Scientist: What surface does the binder cover on our target, a nonstructural protein from unclassified Microviridae?

Colleague: A patch of strands, loops and short helices, where hydrophobic side chains lie among charged ones. Every structure and binding change here is computed rather than measured.

Scientist: The target sequence is MIIVSIKDLVADSFFEPKISANEAAAKRDFKLITTQPSDSLLYQRAEDFQMWKLGTWDNRTGTITMEPKLLEQGVKNDLRKQN

The starting nanobody is QVQLQESGGGLVQAGGSLRLSCAASGRPDSIYYIGWFRQAPGTEREFVAAITWNGGPPYYADSVKGRFTISIDKAKNTVYLQMNSLKPEDTAVYYCAATSSFTALAAIDYWGQGTQVTVSS

This is the structural model for those sequences.
């Protein structure tokens, strides 16, 4: 399992971390949040956010290993299509 | 609970300026993001500007960048939107909006009632 967090590039800070099954799941979830139309800043300003892997979580041993890695850069949405 | 109340809307000629205020009450220290949306009749609500409650670099929609400035007075629990070089396309009801969550969803939890801004040519 991996530890992930969304980074706010403007605030230069990370959201509360979450556990993800793998990198592909984290990328899929981030893509959905940043591309599904809503009032959230994650959609409205998707280009200001990134999905990061922070490390790994071994639930058998309770071990956290630091391994910071950019998984996905937010991409600016075409806001004209919100109609 | 957070309550948001906008003020400062009105009628102004193109090229003019207005300053909107949004007073936060109830539990304002629970706010993480605060900012402004706008909606013209027959359109979807549009993001305008935001800032973190503790202050920091602001977020702007491309359509207002360089003309609008968001700021916060934490002592008064009030966020401001200084709108300069106003255009007829800036005509809308402006809503204050706040997020109380520090989670990845960053959903809008609180909305104000709105204040009308009308820019005549």
């Amino acid at each position: 399992m991996i530890i992930v967090s969304i980074k706010d590039l403007v605030a230069d800070s990370f959201f509360e971390p979450k556990i993800s099954a793998n990198e592909a799941a984290a990328k899929r979830d981030f893509k959905l949040i940043t591309t599904q139309p809503s009032d959230s800043l994650l959609y409205q300003r998707a280009e200001d956010f990134q999905m990061w892997k922070l490390g790994t979580w071994d639930n058998r041993t309770g071990t956290i290993t630091m391994e910071p890695k950019l998984l996905e850069q937010g991409v600016k949405n075409d806001l004209r299509k919100q109609n | 609970q957070v309550q948001l109340q906008e003020s400062g809307g009105g009628l102004v000629q193109a090229g003019g300026s207005l300053r909107l205020s949004c007073a936060a009450s109830g539990r304002p220290d629970s706010i993480y993001y605060i900012g402004w949306f706008r909606q013209a009749p027959g359109t979807e609500r549009e993001f305008v500007a935001a800032i973190t409650w503790n202050g920091g670099p602001p977020y702007y929609a491309d359509s207002v960048k360089g003309r609008f400035t968001i700021s916060i007075d934490k002592a008064k629990n009030t966020v401001y939107l200084q709108m300069n070089s106003l255009k007829p396309e800036d005509t809308a009801v402006y809503y204050c909006a706040a997020t109380s969550s520090f989670t990845a969803l960053a959903a809008i939890d609180y909305w104000g009632q709105g204040t009308q801004v009308t820019v005549s040519s």

Numbering runs sequentially along each chain, with no antibody scheme. Substituted residues are the binder's, and the residues they touch are the target's. Each round builds on the baseline, the best design so far.

We begin with Tyr32Ala and Ile34Met in CDR1 and Thr103Asn in CDR3. Tyr32 grazes the target's Ser13 and Phe15, Thr103 grazes Phe15 and Glu16, and Ile34 has no steady contact. How would you characterise the outcome?

Colleague: Greatly impaired predicted binding, with no reliable pose. Such light contacts don't explain it, though the substitutions might disturb the loops' shape.

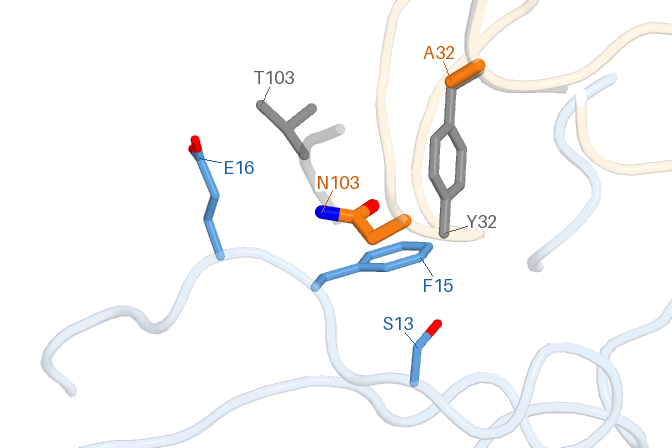
Thr103Asn and Tyr32Ala are overlaid on the earlier pose near Ser13, Phe15 and Glu16, with old side chains gray, new ones orange and target residues blue. The close-ups each come from a single predicted structure, whose polar contacts are dashed; the text follows the consensus of the predictions, so the two can differ.

Scientist: Next come Tyr59His in CDR2 and Leu105Val and Ala106Gly in CDR3. Tyr59 hydrogen-bonds to Asp8 and lies against Val10. Leu105 touches Ile33 and makes a backbone hydrogen bond with Ser40, while Ala106 skims Ser40, Leu41 and Leu42. Would this variant beat the baseline?

Colleague: Most likely, yes. Predicted binding improves, making this the baseline. His59 hydrogen-bonds to both Asp8 and Asp48 and nestles against Val10, Leu41 and Phe49. Val105 keeps Ile33 without the Ser40 bond, and Gly106 only brushes Ser40. Histidine's two ring nitrogens plausibly suit the paired carboxylates, though its contribution isn't isolated.

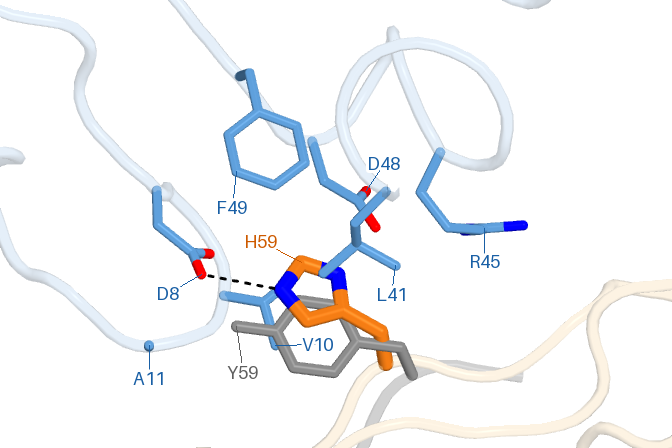
Tyr59His is shown with the target's Asp8, Val10, Leu41, Asp48 and Phe49.

Scientist: Now Tyr33Leu in CDR1, Ala50Ile and Thr52Tyr in CDR2, and Ile108Lys in CDR3. Tyr33 hydrogen-bonds to Asp8 and rests on Phe15 and Leu41. Ala50 also meets Leu41, Thr52 grazes Ala11, and Ile108 grazes Asp39. Is predicted binding increased, decreased or unchanged?

Colleague: Sharply decreased, with no dependable placement. Leucine cannot hydrogen-bond to Asp8, and the larger residues at 50 and 52 may crowd the interface.

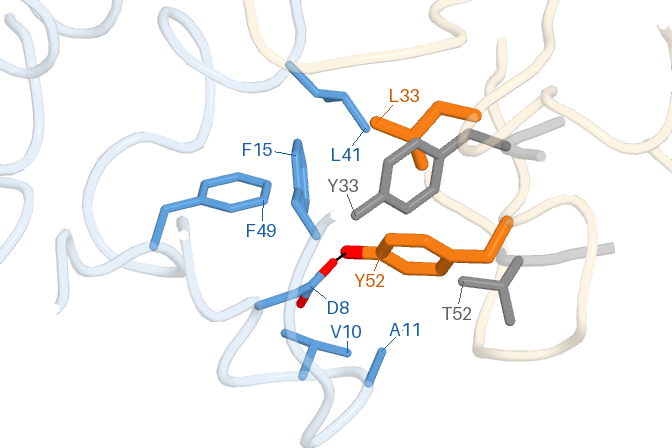
Tyr33Leu and Thr52Tyr are shown with the target's Asp8, Ala11, Phe15 and Leu41.

Scientist: Take Tyr33Pro with Phe102Asn, Thr103Met and Val105Met in CDR3. Besides Tyr33's contacts, Phe102 leans on Phe15 and Glu16, Thr103 skims Phe15 and Lys18, and Val105 touches Ile33. Does binding stay intact?

Colleague: No, it is predicted to suffer badly, and the pose becomes uncertain. Removing two aromatic rings from around the target's Phe15 is one possible cause.

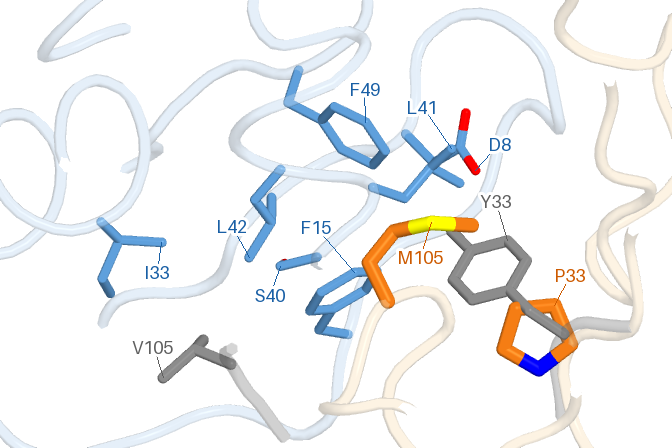
Val105Met and Tyr33Pro are overlaid on the earlier pose near Asp8, Phe15 and Ile33.

Scientist: Tyr33Arg and Phe102Leu replace the same two rings beside the target's Phe15. True or false: they cost binding.

Colleague: True, the predicted loss is large, and no convincing pose emerges. Arginine could pair with Asp8, but may cover Phe15 and Leu41 less well than tyrosine.

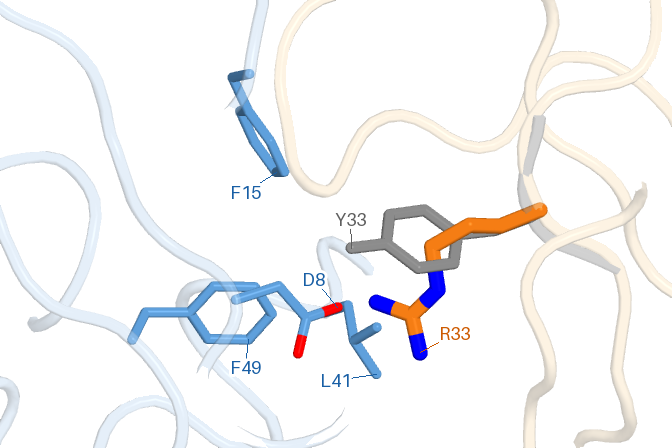
Tyr33Arg is overlaid on the earlier pose near Asp8, Phe15 and Leu41.

Scientist: What happens to affinity with Tyr32Lys, Phe102Leu, Val105Leu and Gly106Arg? The old residues touch Ser13 and Phe15 lightly, Phe15 and Glu16, Ile33, and Ser40 lightly, respectively.

Colleague: Predicted affinity holds about steady, so the baseline stays. Lys32 forms a salt bridge with Glu16, Leu102 retains Phe15, and Arg106 makes a backbone hydrogen bond with Ser40, while Leu105 has no stable contact. Gains and losses may cancel. Leu102 is tolerated here, which casts suspicion on Tyr33Arg in the previous round.

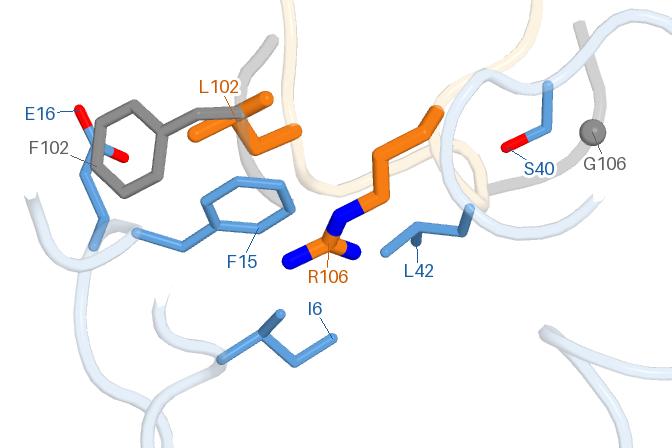
Gly106Arg and Phe102Leu are shown near Phe15, Glu16 and Ser40, with the old binder overlaid on the new pose.

Scientist: Consider Tyr32Trp, Tyr33Arg, Ala104Gly and Gly106Asp. Tyr33 holds Asp8, Phe15 and Leu41, while the other three only brush the target, CDR3's Ala104 at Leu42. What is the outcome?

Colleague: Severely impaired predicted binding, without a trustworthy pose. Losing Tyr33 is again a suspect, and Asp106 might be repelled by the target's Asp39.

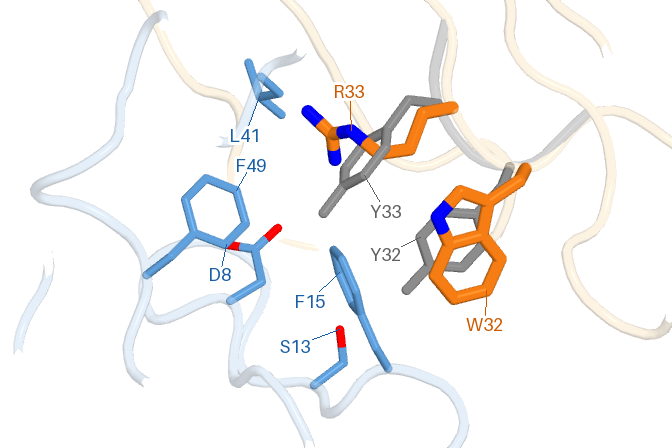
Tyr33Arg and Tyr32Trp are overlaid on the earlier pose near Asp8, Ser13 and Phe15.

Scientist: Suppose we built Tyr32Arg, Pro58Lys, Gly106Arg and Ile108Val. All replace glancing contacts, including that of CDR2's Pro58 with Val10. Would it beat the baseline?

Colleague: Probably not; it is predicted to fall far short, with no settled pose. The old contacts don't explain why, although three added positive charges are a substantial change.

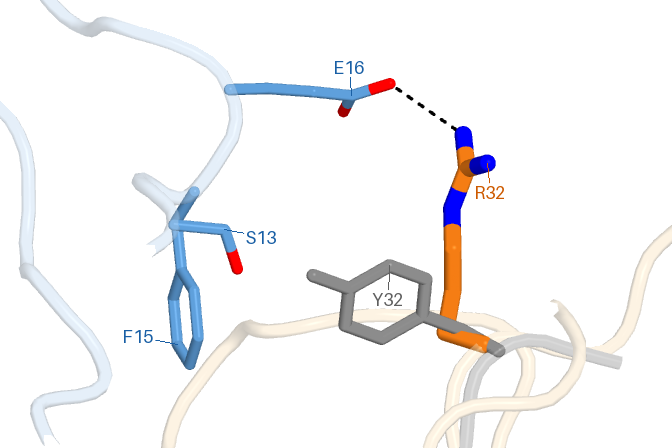
Tyr32Arg is shown with the target's Ser13, Phe15 and Glu16.

Scientist: How would you classify Tyr33Ala, Phe102Val and Gly106Thr? Both rings contact Phe15, Tyr33 also binds Asp8 and Leu41, and Gly106 skims Ser40.

Colleague: Predicted binding is greatly decreased, and the placement is unreliable. The smaller residues at 33 and 102 probably leave hydrophobic surface uncovered and Asp8 short of a partner.

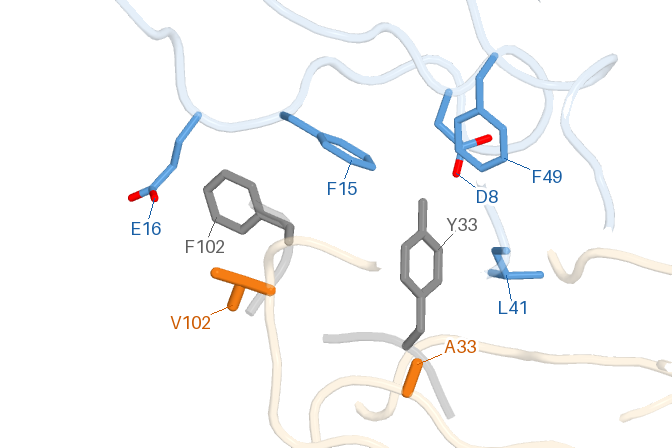
Tyr33Ala and Phe102Val are shown with the target's Asp8, Phe15, Glu16 and Leu41.

Scientist: Then Tyr32Arg and Ile108Pro, where tyrosine grazes Ser13 and Phe15 and isoleucine grazes Asp39. Do they leave binding intact?

Colleague: Yes, and they improve it in the prediction, so both enter the baseline. Arg32 hydrogen-bonds to Ser13 and the Phe14 backbone and lies on Phe15. Pro108 and its CDR3 neighbour Ala107 settle against Asp39, while Val105 gains Phe15 and Phe102 loses it. Proline may stiffen CDR3 in a helpful shape, but either substitution could be responsible.

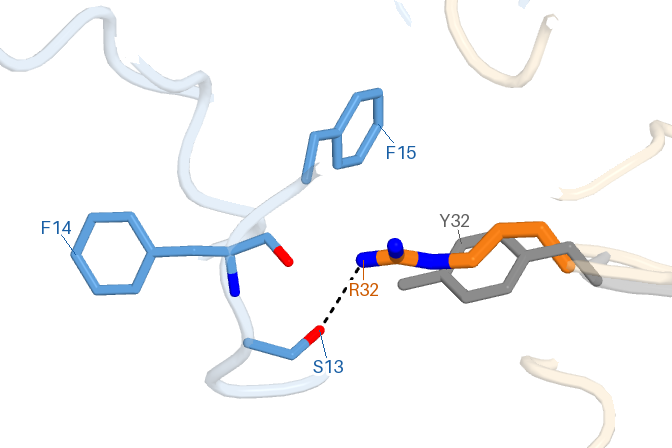
Tyr32Arg is shown with the target's Ser13, Phe14 and Phe15.

Scientist: Now Tyr33Asp, His59Tyr, Val105Pro and Gly106His. Tyr33 bonds to Asp8, and His59 to Asp8 and Asp48. Val105 now touches Phe15 and has a backbone bond with Ser40, which Gly106 brushes. True or false: this costs binding.

Colleague: True, predicted binding drops steeply, leaving no credible pose. Asp33 would put a negative charge beside the target's Asp8, and Pro105 lacks a backbone NH for hydrogen bonding.

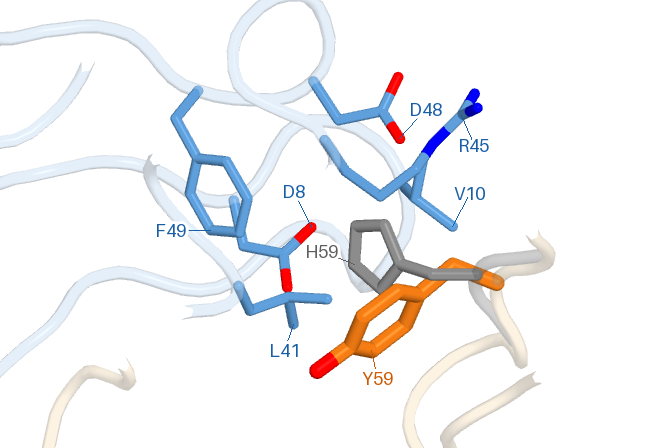
His59Tyr is overlaid on the earlier pose near Asp8, Val10 and Asp48.

Scientist: What happens to affinity with His59Met, Ala104Trp, Val105Met and Gly106Ser? His59 links the two target aspartates, Ala104 and Val105 sit against Phe15, and Gly106 skims Ser40.

Colleague: Predicted affinity falls a long way, and the pose is unresolved. Methionine cannot replace histidine's hydrogen bonds, and tryptophan may be too large beside Phe15.

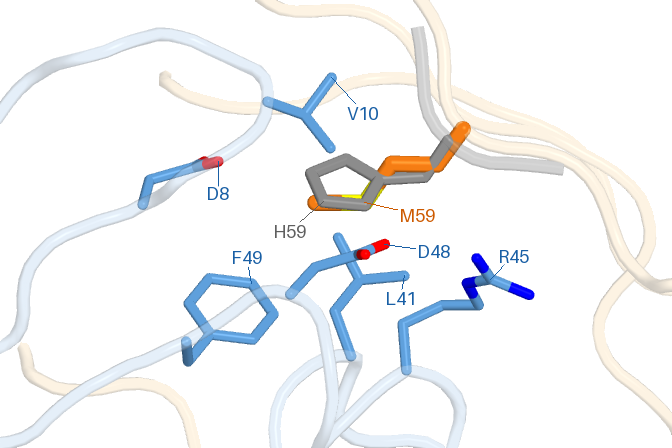
His59Met is shown with the target's Asp8, Val10, Asp48 and Phe49.

Scientist: Characterise Tyr33Arg with Pro58Ser. Tyr33 still contacts Asp8, Phe15 and Leu41, and Pro58 grazes Val10.

Colleague: Heavily impaired predicted binding. Arg33 forms a salt bridge with Asp8 and keeps Leu41, but loses Phe15. The binder's Arg32 also loses Phe15, and Ala50 loses Leu41. Ser58 still grazes Val10, so I infer that the salt bridge cannot repay the lost aromatic packing.

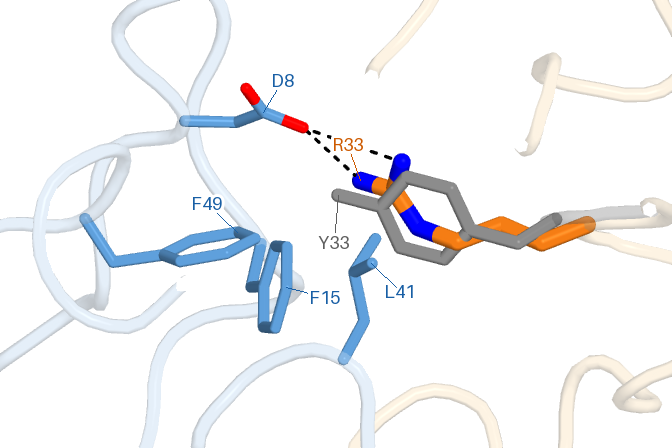
Tyr33Arg is shown with the target's Asp8, Phe15, Leu41 and Phe49.

Scientist: Ala107Leu and Pro108Tyr replace two CDR3 residues resting on Asp39. Would that variant beat the baseline?

Colleague: Probably not; predicted binding is weaker. Tyr108 keeps Asp39, but Leu107 only brushes Ser40, and Val105 loses Phe15. The added bulk may shift the loop.

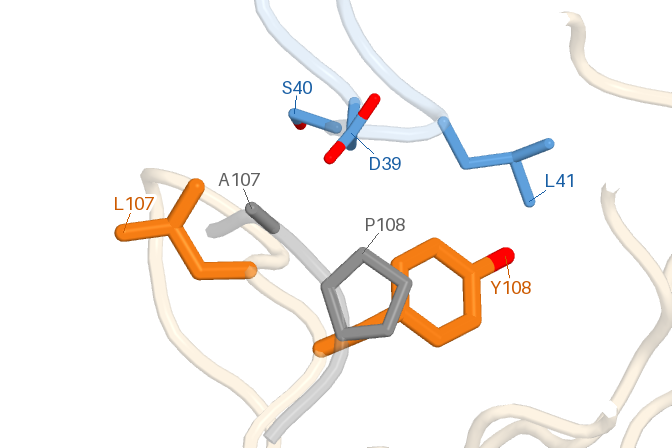
Pro108Tyr and Ala107Leu are shown with the target's Asp39, Ser40 and Leu41.

Scientist: Classify Arg32Tyr, Pro58Ala, Thr103Asn and Ala107Gly. Arg32 bonds to Ser13 and the Phe14 backbone and touches Phe15. Pro58 grazes Val10, Thr103 has no steady contact, and Ala107 rests on Asp39.

Colleague: Predicted binding is increased, and all four join the baseline. Tyr32 lies on Phe15 without arginine's hydrogen bonds, Ala58 grazes Val10, Asn103 has no lasting contact, and Gly107 skims Asp39 and Ser40. The contacts don't explain the gain; the loops may simply fit more comfortably.

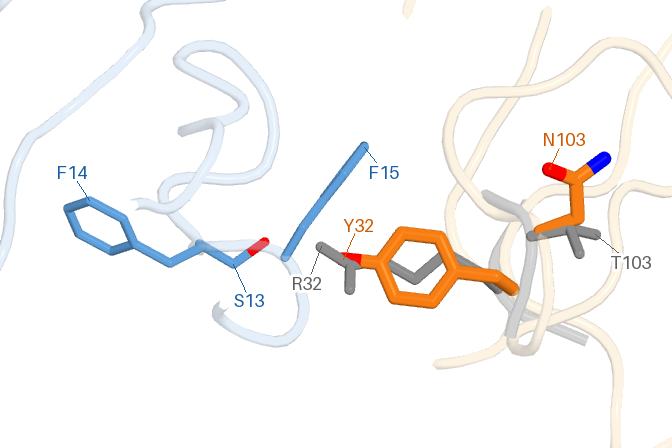
Arg32Tyr and Thr103Asn are shown with the target's Ser13, Phe14 and Phe15.

Scientist: Take Ala50Pro and Pro57Tyr in CDR2, with Ala104Leu and Pro108Asp. The old residues sit against Leu41, Val10, Phe15 and Asp39, respectively. Is binding left intact?

Colleague: No, predicted binding is much poorer, with no firm pose. Asp108 would face the target's Asp39, and the other substitutions may distort or crowd close contacts.

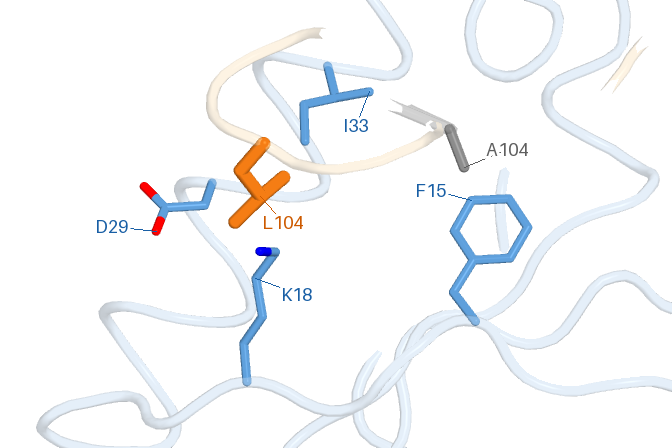
Ala104Leu is overlaid on the earlier pose near Phe15, Lys18 and Ile33.

Scientist: Consider Tyr32Glu, Pro57Thr, Gly107Tyr and Pro108Arg. Tyr32 meets Phe15, Pro57 meets Val10, Gly107 skims Asp39 and Ser40, and Pro108 rests on Asp39. True or false: binding is lost.

Colleague: True, the predicted loss is large, and the binder has no reliable placement. Glu32 could repel the target's Glu16, while the bulk at 107 and 108 may displace CDR3.

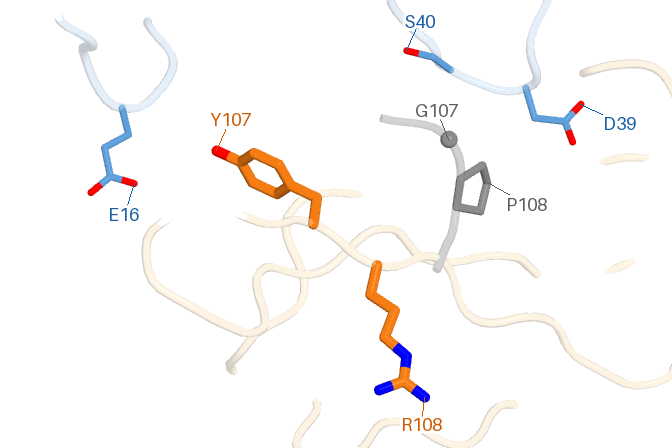
Gly107Tyr and Pro108Arg are overlaid on the earlier pose near Glu16, Asp39 and Ser40.

Scientist: Which design comes out best overall?

Colleague: The one carrying Pro58Ala, Tyr59His, Thr103Asn, Leu105Val, Ala106Gly, Ala107Gly and Ile108Pro. It is predicted to bind far better than the start, with a confidently modelled interface.

Its sequence is QVQLQESGGGLVQAGGSLRLSCAASGRPDSIYYIGWFRQAPGTEREFVAAITWNGGPAHYADSVKGRFTISIDKAKNTVYLQMNSLKPEDTAVYYCAATSSFNAVGGPDYWGQGTQVTVSS

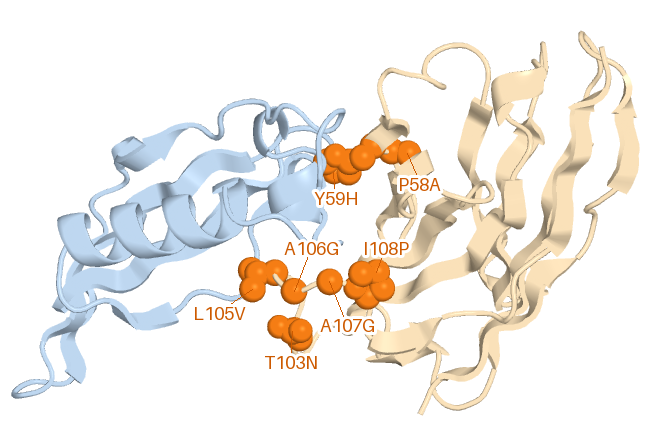
The whole final complex shows the target in pale blue and the binder in pale orange, with side chains that differ from the start as orange spheres.

Scientist: So what does this target want from a binder?

Colleague: The predictions favor tyrosine at binder position 33, bonding to the target's Asp8 while covering Phe15, Leu41 and Phe49, and histidine at 59, reaching both Asp8 and Asp48. They favor compact residues nearby: Ala50 against Leu41, Pro57 against Val10, Ala104 and Val105 against Phe15, and glycines at 106 and 107 leading to Pro108 on Asp39. Position 32 is more accommodating, with tyrosine, arginine and lysine each appearing in a competitive design.

The binder's framework, never varied, also carries the interface. Its Phe37, Trp111 and Arg45 surround the target's Asp39, the arginine through a salt bridge. Its Phe47 covers Leu41, and its Asp62 pairs with the target's Arg45 and Lys76.

The predictions argue against replacing Tyr33, adding bulk at 104 or 107, and placing acidic residues beside the target's carboxylates. Since the substitutions always come in groups, each single-position preference remains an inference.